Interviewer: Here are the two sequences.

The target, archaeal RNA polymerase subunit Rpo11: MEINVIEDKKGRLVFELHGEGHGFCNALKSALWQQKGVKVAGYNVDHPLTGVPTFVVEADNPRAALKAAAEQLKKDLDELAKEVKKL

The starting nanobody: QVQLVESGGGLVQAGGSLRLSCAASGSSFSTYHMGWYRQAPGKQRDFLAVIKTDGIIDYADSVKGRFTISRDNAKNTAYLQMNSLKVEDTAVYYCAAIGARADEQDYWGQGTQVTVSS

In silico complex, binder last:
């Protein structure tokens, strides 16, 4: 997975997320919407077989929101690992 | 699937008020963040307001203090109360149901026209 920043302005971040599909992108979108100050968060894939997901994040601080969303995903995976241990 | 139908748009004089409704059909309305956006002719779609599943609300600066978003999960409906309307508020207004879970996609209404005359 690699991030390629396309646009980085005050209040707006646009980036490509290489090597990921809809499953991960939907999880990241959901985690972004859990963050304070998020106004727009979504992605699009312009070619279903060869397209790269492109995210748009508009927020008070888009980079902080993205960092916090990534930490939330880590926390969710840790919680899953705990539940798996109970099996 | 979630289907969204906006209503309450129309013609209003500057300084007036309108209340938009967004009726959702389908299950799990309470698990969606609800947002309002608008698009004026020749412009990009703008964020207006969002009410999240936990009740947290955010507004665009351009409408803060004039617009109020709310939701009624029992009626599967979101609302946008628009007060002190200005001619520049003229646009097509869209509601969105934003998936809060990784297995939920986003849904958009068809839009309702709001026209503010001076």
């Amino acid at each position: 997975m690699e991030i390629n920043v396309i646009e980085d302005k005050k209040g707006r971040l646009v980036f490509e997320l290489h090597g990921e599909g809809h499953g991960f992108c939907n999880a990241l979108k959901s985690a972004l919407w859990q963050q304070k100050g998020v106004k727009v968060a979504g992605y699009n894939v312009d070619h279903p077989l060869t397209g790269v997901p492109t995210f748009v994040v508009e927020a008070d601080n888009p980079r902080a929101a993205l960092k916090a969303a990534a930490e939330q995903l880590k926390k969710d995976l840790d919680e899953l690992a705990k539940e798996v241990k109970k099996l | 699937q979630v289907q969204l139908v906006e209503s309450g748009g129309g013609l209003v004089q500057a300084g007036g008020s309108l209340r938009l409704s967004c009726a959702a059909s389908g299950s799990s309305f309470s698990t969606y963040h609800m947002g309002w956006y608008r698009q004026a002719p020749g412009k990009q779609r703008d964020f207006l307001a969002v009410i999240k599943t936990d009740g947290i609300i955010d507004y665009a600066d351009s409408v803060k203090g004039r617009f109020t978003i709310s939701r009624d999960n029992a009626k599967n409906t979101a609302y946008l109360q628009m007060n002190s309307l200005k001619v520049e508020d003229t646009a097509v207004y869209y509601c969105a149901a934003i998936g809060a879970r990784a297995d939920e996609q986003d849904y958009w209404g068809q839009g309702t026209q709001v026209t503010v005359s001076s």

Both are numbered sequentially, without an antibody numbering scheme. What is the site like?

Designer: The target offers helical residues from His22 to Gln34, including Lys29 and Trp33, a loop from Gln35 to Val38, and strand residues from Lys39 to Asn44, followed by Val45. All the structures and binding effects we discuss are computed predictions, not laboratory measurements.

Interviewer: The starting nanobody has no reliable pose, so its contacts are unknown. Consider Y59I in CDR2 with A102G in CDR3. Does the pair raise, lower or preserve predicted binding?

Designer: It raises it, and both substitutions are kept. Ile59 makes no consistent contact, while the Gly102 backbone hydrogen-bonds to target Asn26. Glycine may let the loop approach the helix, though either substitution could be responsible.

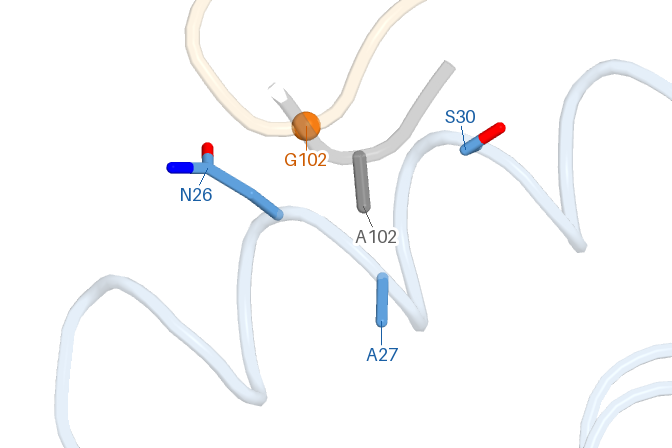
A102G near target Asn26 and Ser30, with the old side chain gray, the new one orange and target residues blue. Dashes in these pictures mark polar contacts in a single prediction; the text follows the consensus of the predictions, so the two can differ.

Interviewer: Asp58 hydrogen-bonds to the backbone of target Gly37, and Gly99 in CDR3 grazes target Lys29. Is D58Y with G99R better, worse or the same as the best design so far?

Designer: Much worse in the prediction, with no dependable pose. Tyrosine removes a compact hydrogen-bond acceptor, and arginine puts positive charge near a lysine. Either could hurt.

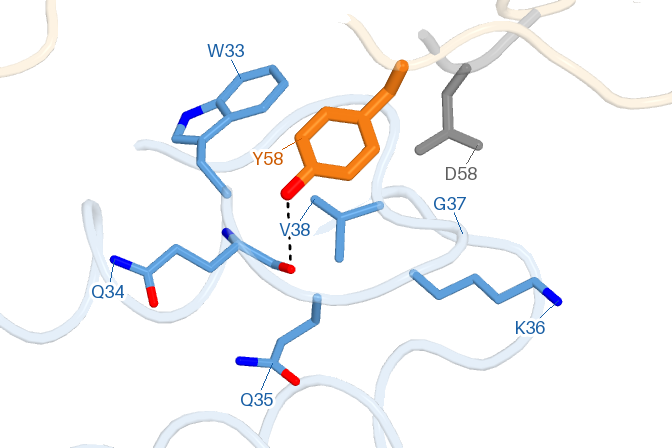
D58Y beside the target stretch from Trp33 to Val38.

Interviewer: Ile56 in CDR2 has no stable contact, and Ile98 in CDR3 rests against target Trp33. Does I56V with I98V reduce affinity?

Designer: Yes, predicted affinity falls sharply and the pose becomes uncertain. Each side chain loses just one carbon. I suspect position 98, where valine may cover less of the tryptophan ring.

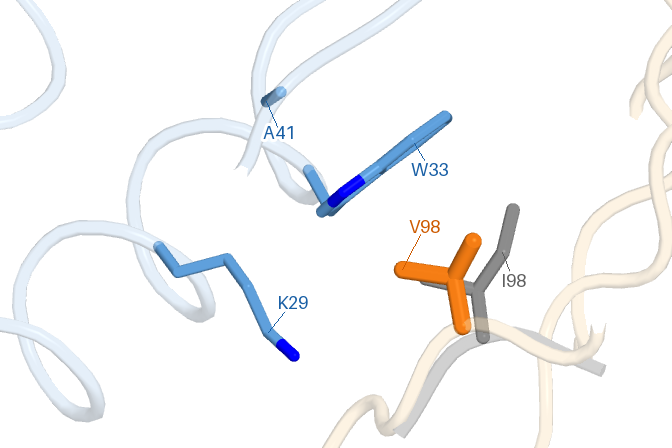
I98V with target Lys29, Trp33 and Ala41.

Interviewer: Val50 in CDR2 also lies against target Trp33, and Gly102 has its backbone bond to target Asn26. Is V50T with G102P likely to strengthen binding?

Designer: No, it is predicted to weaken it, and no clear pose emerges. Threonine brings a hydroxyl to a hydrophobic contact, while proline stiffens the loop and lacks a backbone NH.

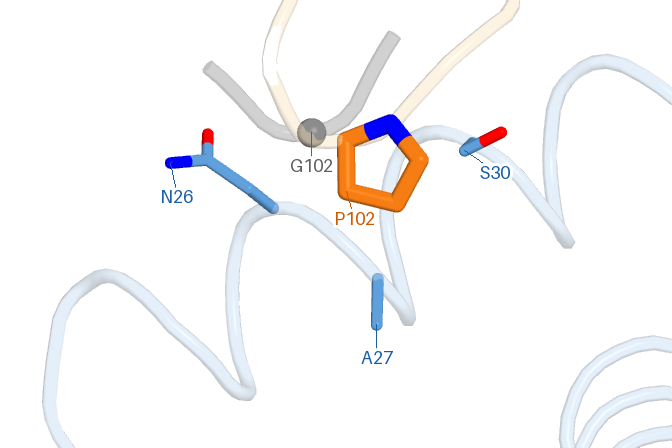
G102P with target Asn26, Ala27 and Ser30.

Interviewer: Characterise the outcome of G99N with G102T, replacing the glycines that brush target Lys29 and bond to target Asn26.

Designer: Severely impaired binding is predicted, without a trustworthy pose. Losing both glycines restricts the shapes CDR3 can take, and branched threonine may fit poorly against the helix.

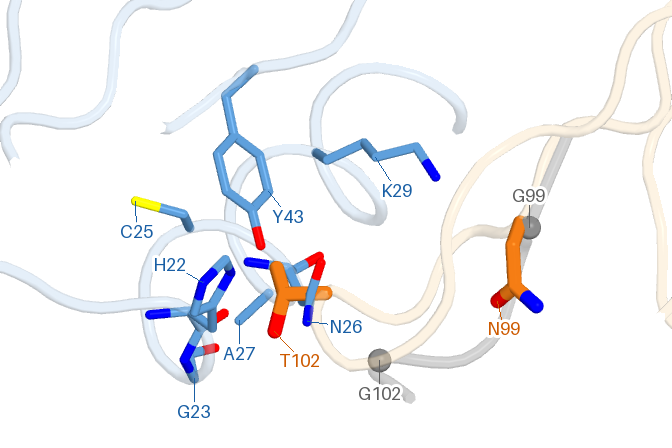
G102T and G99N laid onto the earlier pose, near target Asn26 and Lys29.

Interviewer: Lys52 in CDR2 hydrogen-bonds to the backbone of target Trp33 and Gln35, and Gly102 to target Asn26. I'm curious whether K52R with G102D holds the target more firmly.

Designer: No, far less firmly in the model, which cannot settle on a pose. Lysine's compact tip suits the carbonyls at a helix end, and arginine's broad, flat group may not fit them. Aspartate could also crowd the loop.

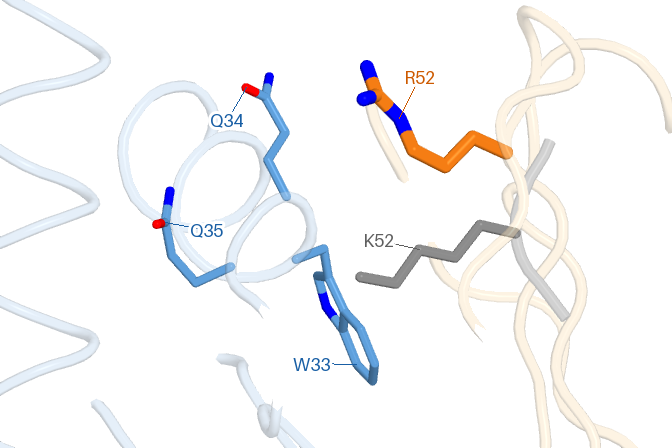
K52R with target Trp33, Gln34 and Gln35.

Interviewer: Ile98 sits on target Trp33, and Asp106 in CDR3 forms a salt bridge with target Lys29. Consider I98Y with D106G. Which way does binding move?

Designer: Steeply down, as predicted, with the pose unresolved. Glycine cannot make the salt bridge, and tyrosine may be too bulky beside the tryptophan.

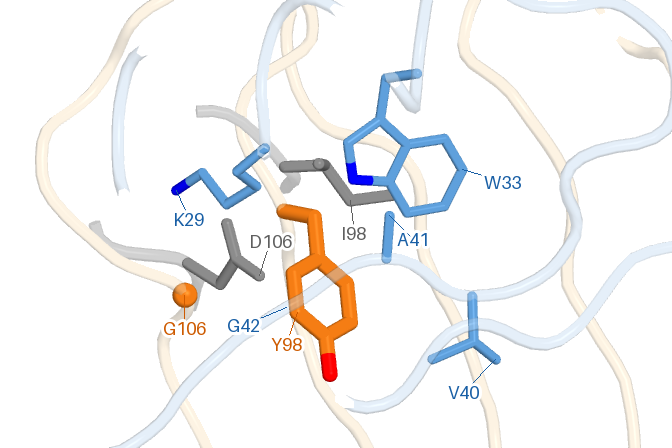
I98Y and D106G with target Lys29, Trp33 and Ala41.

Interviewer: Val50 contacts target Trp33, and Gly99 skims target Lys29. Is V50G with G99K better, worse or the same?

Designer: Far worse by prediction, and the nanobody has no definite placement. Glycine probably leaves a gap beside the tryptophan, and the new lysine may repel the target's.

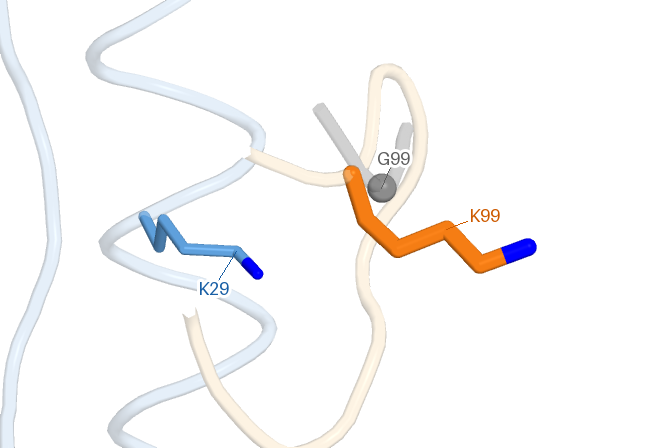
G99K beside target Lys29.

Interviewer: Gly99 only brushes target Lys29, and Arg101 in CDR3 has no persistent contact. Does G99H with R101I reduce affinity?

Designer: No, predicted affinity rises greatly, and both substitutions carry forward. His99 has no consistent contact, and Ile101 merely grazes target Asn26 and Ser30. The gains lie elsewhere: Asp58 settles against target Lys36, the Asp103 backbone bonds to target Lys29, and Glu104 packs against target Tyr43. Perhaps the loop is reshaped, or benefits from shedding positive charge near that lysine.

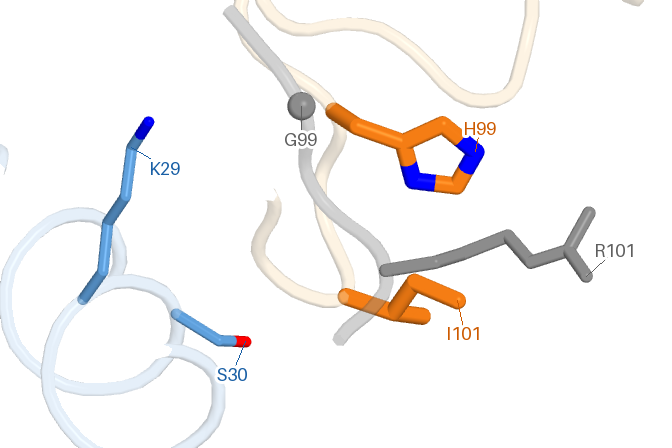
R101I and G99H with target Lys29 and Ser30.

Interviewer: Ile98 still meets target Trp33, and Asp103 now has that backbone bond to target Lys29. Is I98F with D103Q likely to strengthen binding?

Designer: No, the model has it much weaker, with no reliable pose. An aromatic ring may not fit where isoleucine does. Glutamine retains the backbone but gives up negative charge near the lysine.

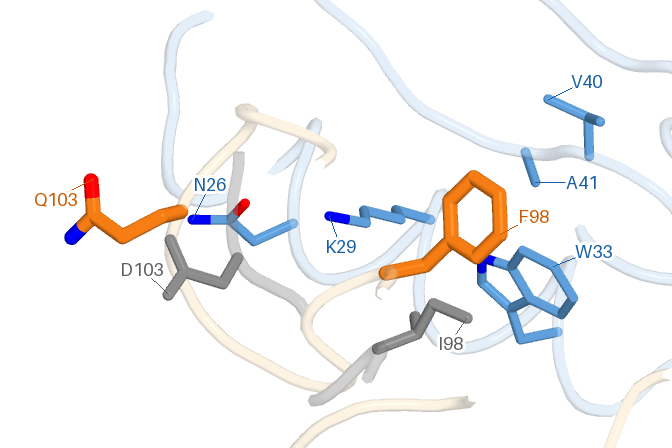
D103Q and I98F with target Asn26, Lys29 and Trp33.

Interviewer: Ile101 lightly touches target Asn26 and Ser30. Glu104 lies against target Tyr43 and Asn44, hydrogen-bonding to Asn44 and the Val45 backbone. Characterise I101V with E104G.

Designer: Predicted binding is heavily impaired. Val101 just brushes target Ser30. The Gly104 backbone bonds to target Asn26 and Lys29, but the glutamate's contacts are gone, as are Asp58's packing on target Lys36 and Asp103's backbone bond. The glutamate probably anchors the loop to the strand.

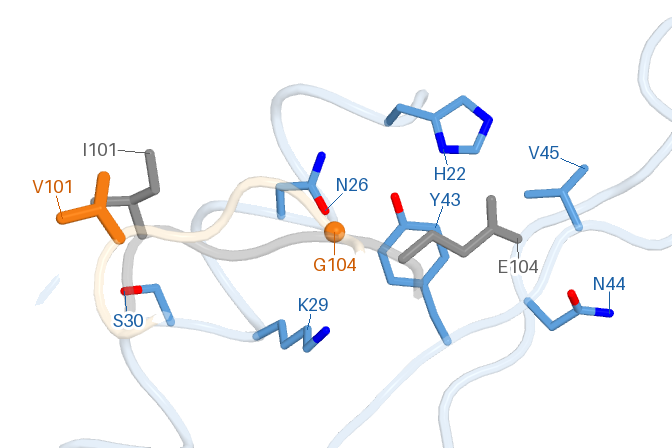
E104G and I101V with target Ser30, Tyr43, Asn44 and Val45.

Interviewer: I98L alters the contact with target Trp33, and E104D the one with target Tyr43 through Val45. Does this variant hold the target more firmly?

Designer: No, much less firmly in the prediction, and the pose is in doubt. Leucine branches differently and aspartate is a carbon shorter, so shape or reach may matter even when the chemistry is preserved.

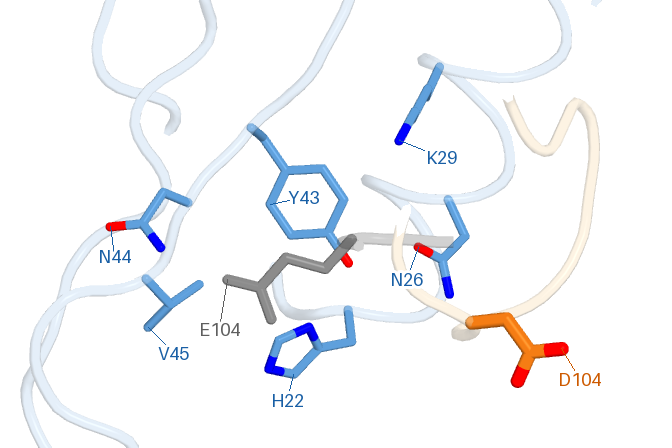
E104D laid onto the earlier pose, with target Tyr43, Asn44 and Val45.

Interviewer: Consider I98K with D106T, replacing the partners of target Trp33 and Lys29. Does that raise, lower or preserve binding?

Designer: It lowers predicted binding drastically, leaving no credible pose. Lysine brings charge into a hydrophobic contact, and threonine removes the salt bridge. Both probably make target Lys29 a less welcome neighbour.

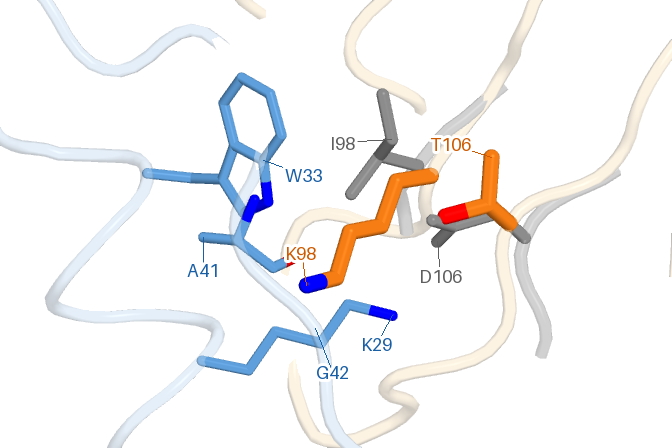
I98K and D106T laid onto the earlier pose, with target Lys29 and Trp33.

Interviewer: Asp103 bonds through its backbone to target Lys29, and Glu104 reaches target Tyr43, Asn44 and Val45. Is D103N with E104Q better, worse or the same?

Designer: Much worse, the model says, with no settled pose. The amides nearly match the acids in shape, which suggests that charge or hydrogen-bond acceptance matters at one or both positions.

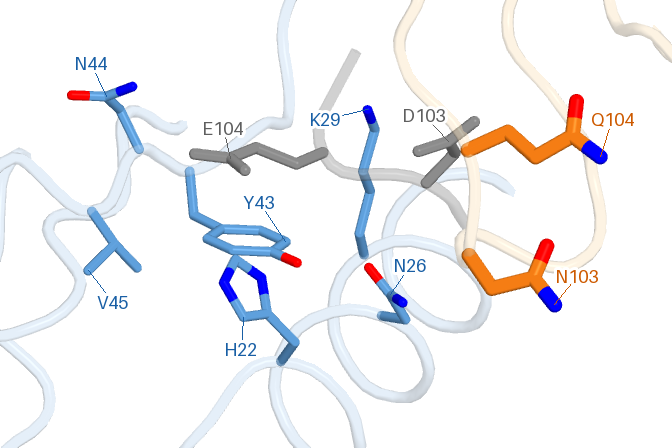
E104Q and D103N laid onto the earlier pose, with target Lys29, Tyr43 and Asn44.

Interviewer: Ile56 makes no regular contact, and Ile101 grazes target Asn26 and Ser30. Does I56S with I101G reduce affinity?

Designer: No, predicted affinity increases, and this becomes the best design so far. Ser56 has no stable contact either, and Gly101 grazes the same pair, so their contacts don't explain the gain. Less exposed hydrophobic surface or a freer turn might.

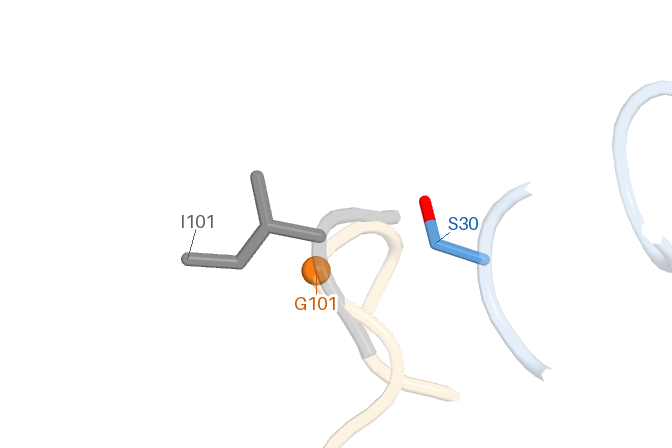
I101G beside target Ser30.

Interviewer: Gly101 skims target Asn26 and Ser30. Glu104 holds target Tyr43 through Val45 and now bonds through its backbone to target Lys29. Is G101Y with E104N likely to strengthen binding?

Designer: No, it is expected to weaken it greatly. Tyr101 only brushes target Ser30. Asn104 stays against target Tyr43, its backbone bonds to target Asn26 and Lys29, and the Gly102 backbone regains its bond to Asn26. But the bonds to target Asn44 and Val45 vanish, probably because asparagine is shorter and uncharged.

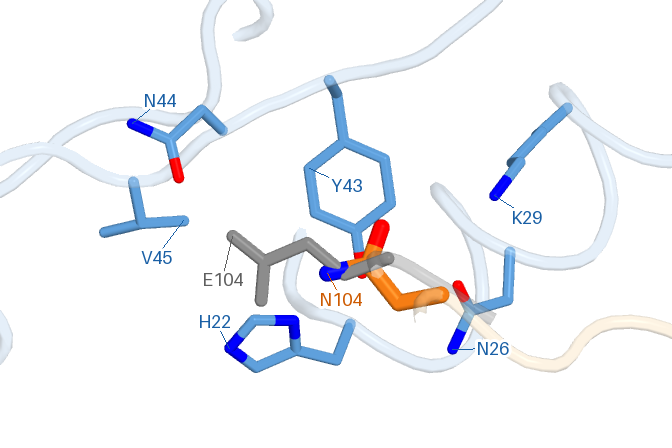
E104N with target Asn26, Lys29, Tyr43, Asn44 and Val45.

Interviewer: Gly101 and Gly102 both lightly touch target Asn26 and Ser30, and Gly102 also Lys29 and Tyr43. Characterise G101R with G102A.

Designer: Strongly impaired binding is predicted, and the pose is unclear. Both positions revert to their starting residues, which may stiffen the turn and returns positive charge to the vicinity of target Lys29.

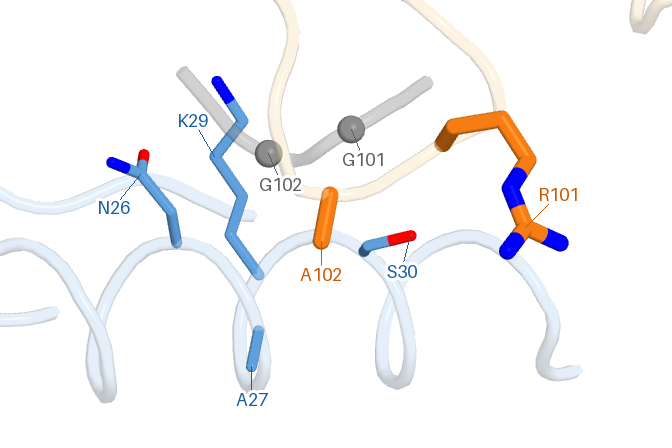
G102A and G101R with target Asn26, Lys29 and Ser30.

Interviewer: His99 has no lasting contact, and Gly101 brushes target Asn26 and Ser30. Does H99A with G101R leave the target bound more firmly?

Designer: No, far less firmly as modelled. Ala99 grazes target Lys29, and Arg101 finds no consistent partner. Asp103 and Glu104 lose their backbone bonds to that lysine, and Glu104 leaves target Tyr43. This partly reverses the gains seen with G99H and R101I, suggesting that one or both positions help arrange the loop.

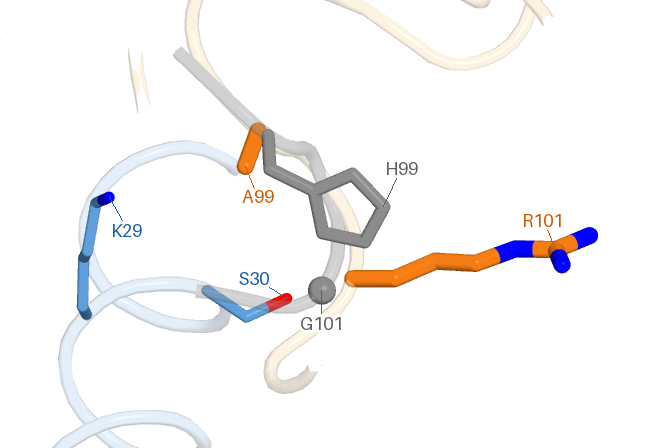
G101R and H99A with target Lys29 and Ser30.

Interviewer: Gly102 skims target Asn26, Lys29, Ser30 and Tyr43, and the Asp103 backbone bonds to Lys29. Consider G102R with D103E. What happens to binding?

Designer: The prediction drops steeply, with no convincing pose. Arginine probably crowds a close approach to the helix, and the longer acid may disturb the turn.

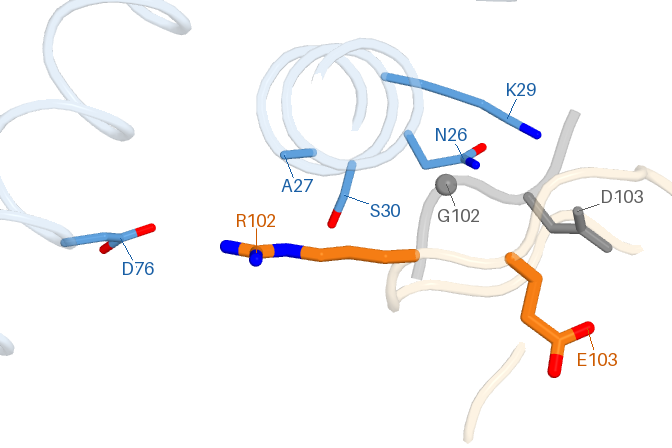
G102R and D103E with target Asn26, Lys29, Ser30 and Asp76.

Interviewer: Which design is best overall?

Designer: The one carrying I56S, Y59I, G99H, R101G and A102G relative to the start. It is predicted to bind far better, with a confidently modelled interface.

Its sequence: QVQLVESGGGLVQAGGSLRLSCAASGSSFSTYHMGWYRQAPGKQRDFLAVIKTDGSIDIADSVKGRFTISRDNAKNTAYLQMNSLKVEDTAVYYCAAIHAGGDEQDYWGQGTQVTVSS

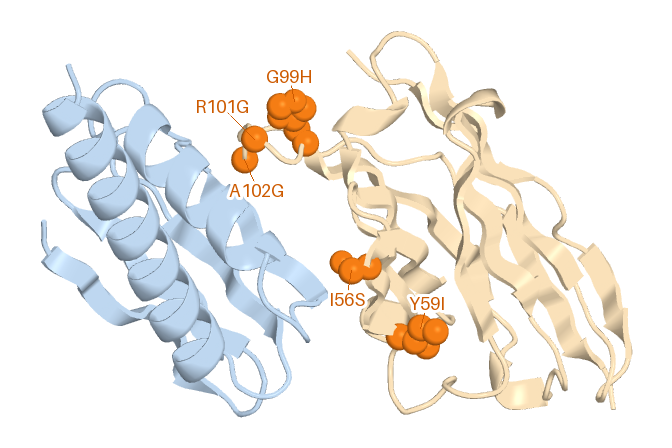
The final complex, with the target pale blue, the binder pale orange and side chains that differ from the start as orange spheres.

Interviewer: What does this target want from a binder?

Designer: The predictions favor surrounding target Trp33 with the binder's His33 in CDR1 and the branched, hydrophobic Val50 and Ile98. Lys52 and Asp58 supply hydrogen bonds to the target backbone at the helix end and loop, while framework Tyr37 bonds to the backbone of target Lys39 and Phe47 lies against that residue.

In CDR3, they favor acids: Asp106 to pair with target Lys29, Asp103 nearby, and Glu104 to reach target Asn44 and Val45. They also favor His99 and glycines at 101 and 102, in a turn that presents the Ala100 backbone to target Ser30 and the Asp103 and Glu104 backbones to target Lys29.

They disfavor reshaping Ile98, shortening or neutralising Glu104, adding a side chain at 102, and placing positive charge in this turn. Every variant changes two residues, so these individual preferences remain inferences.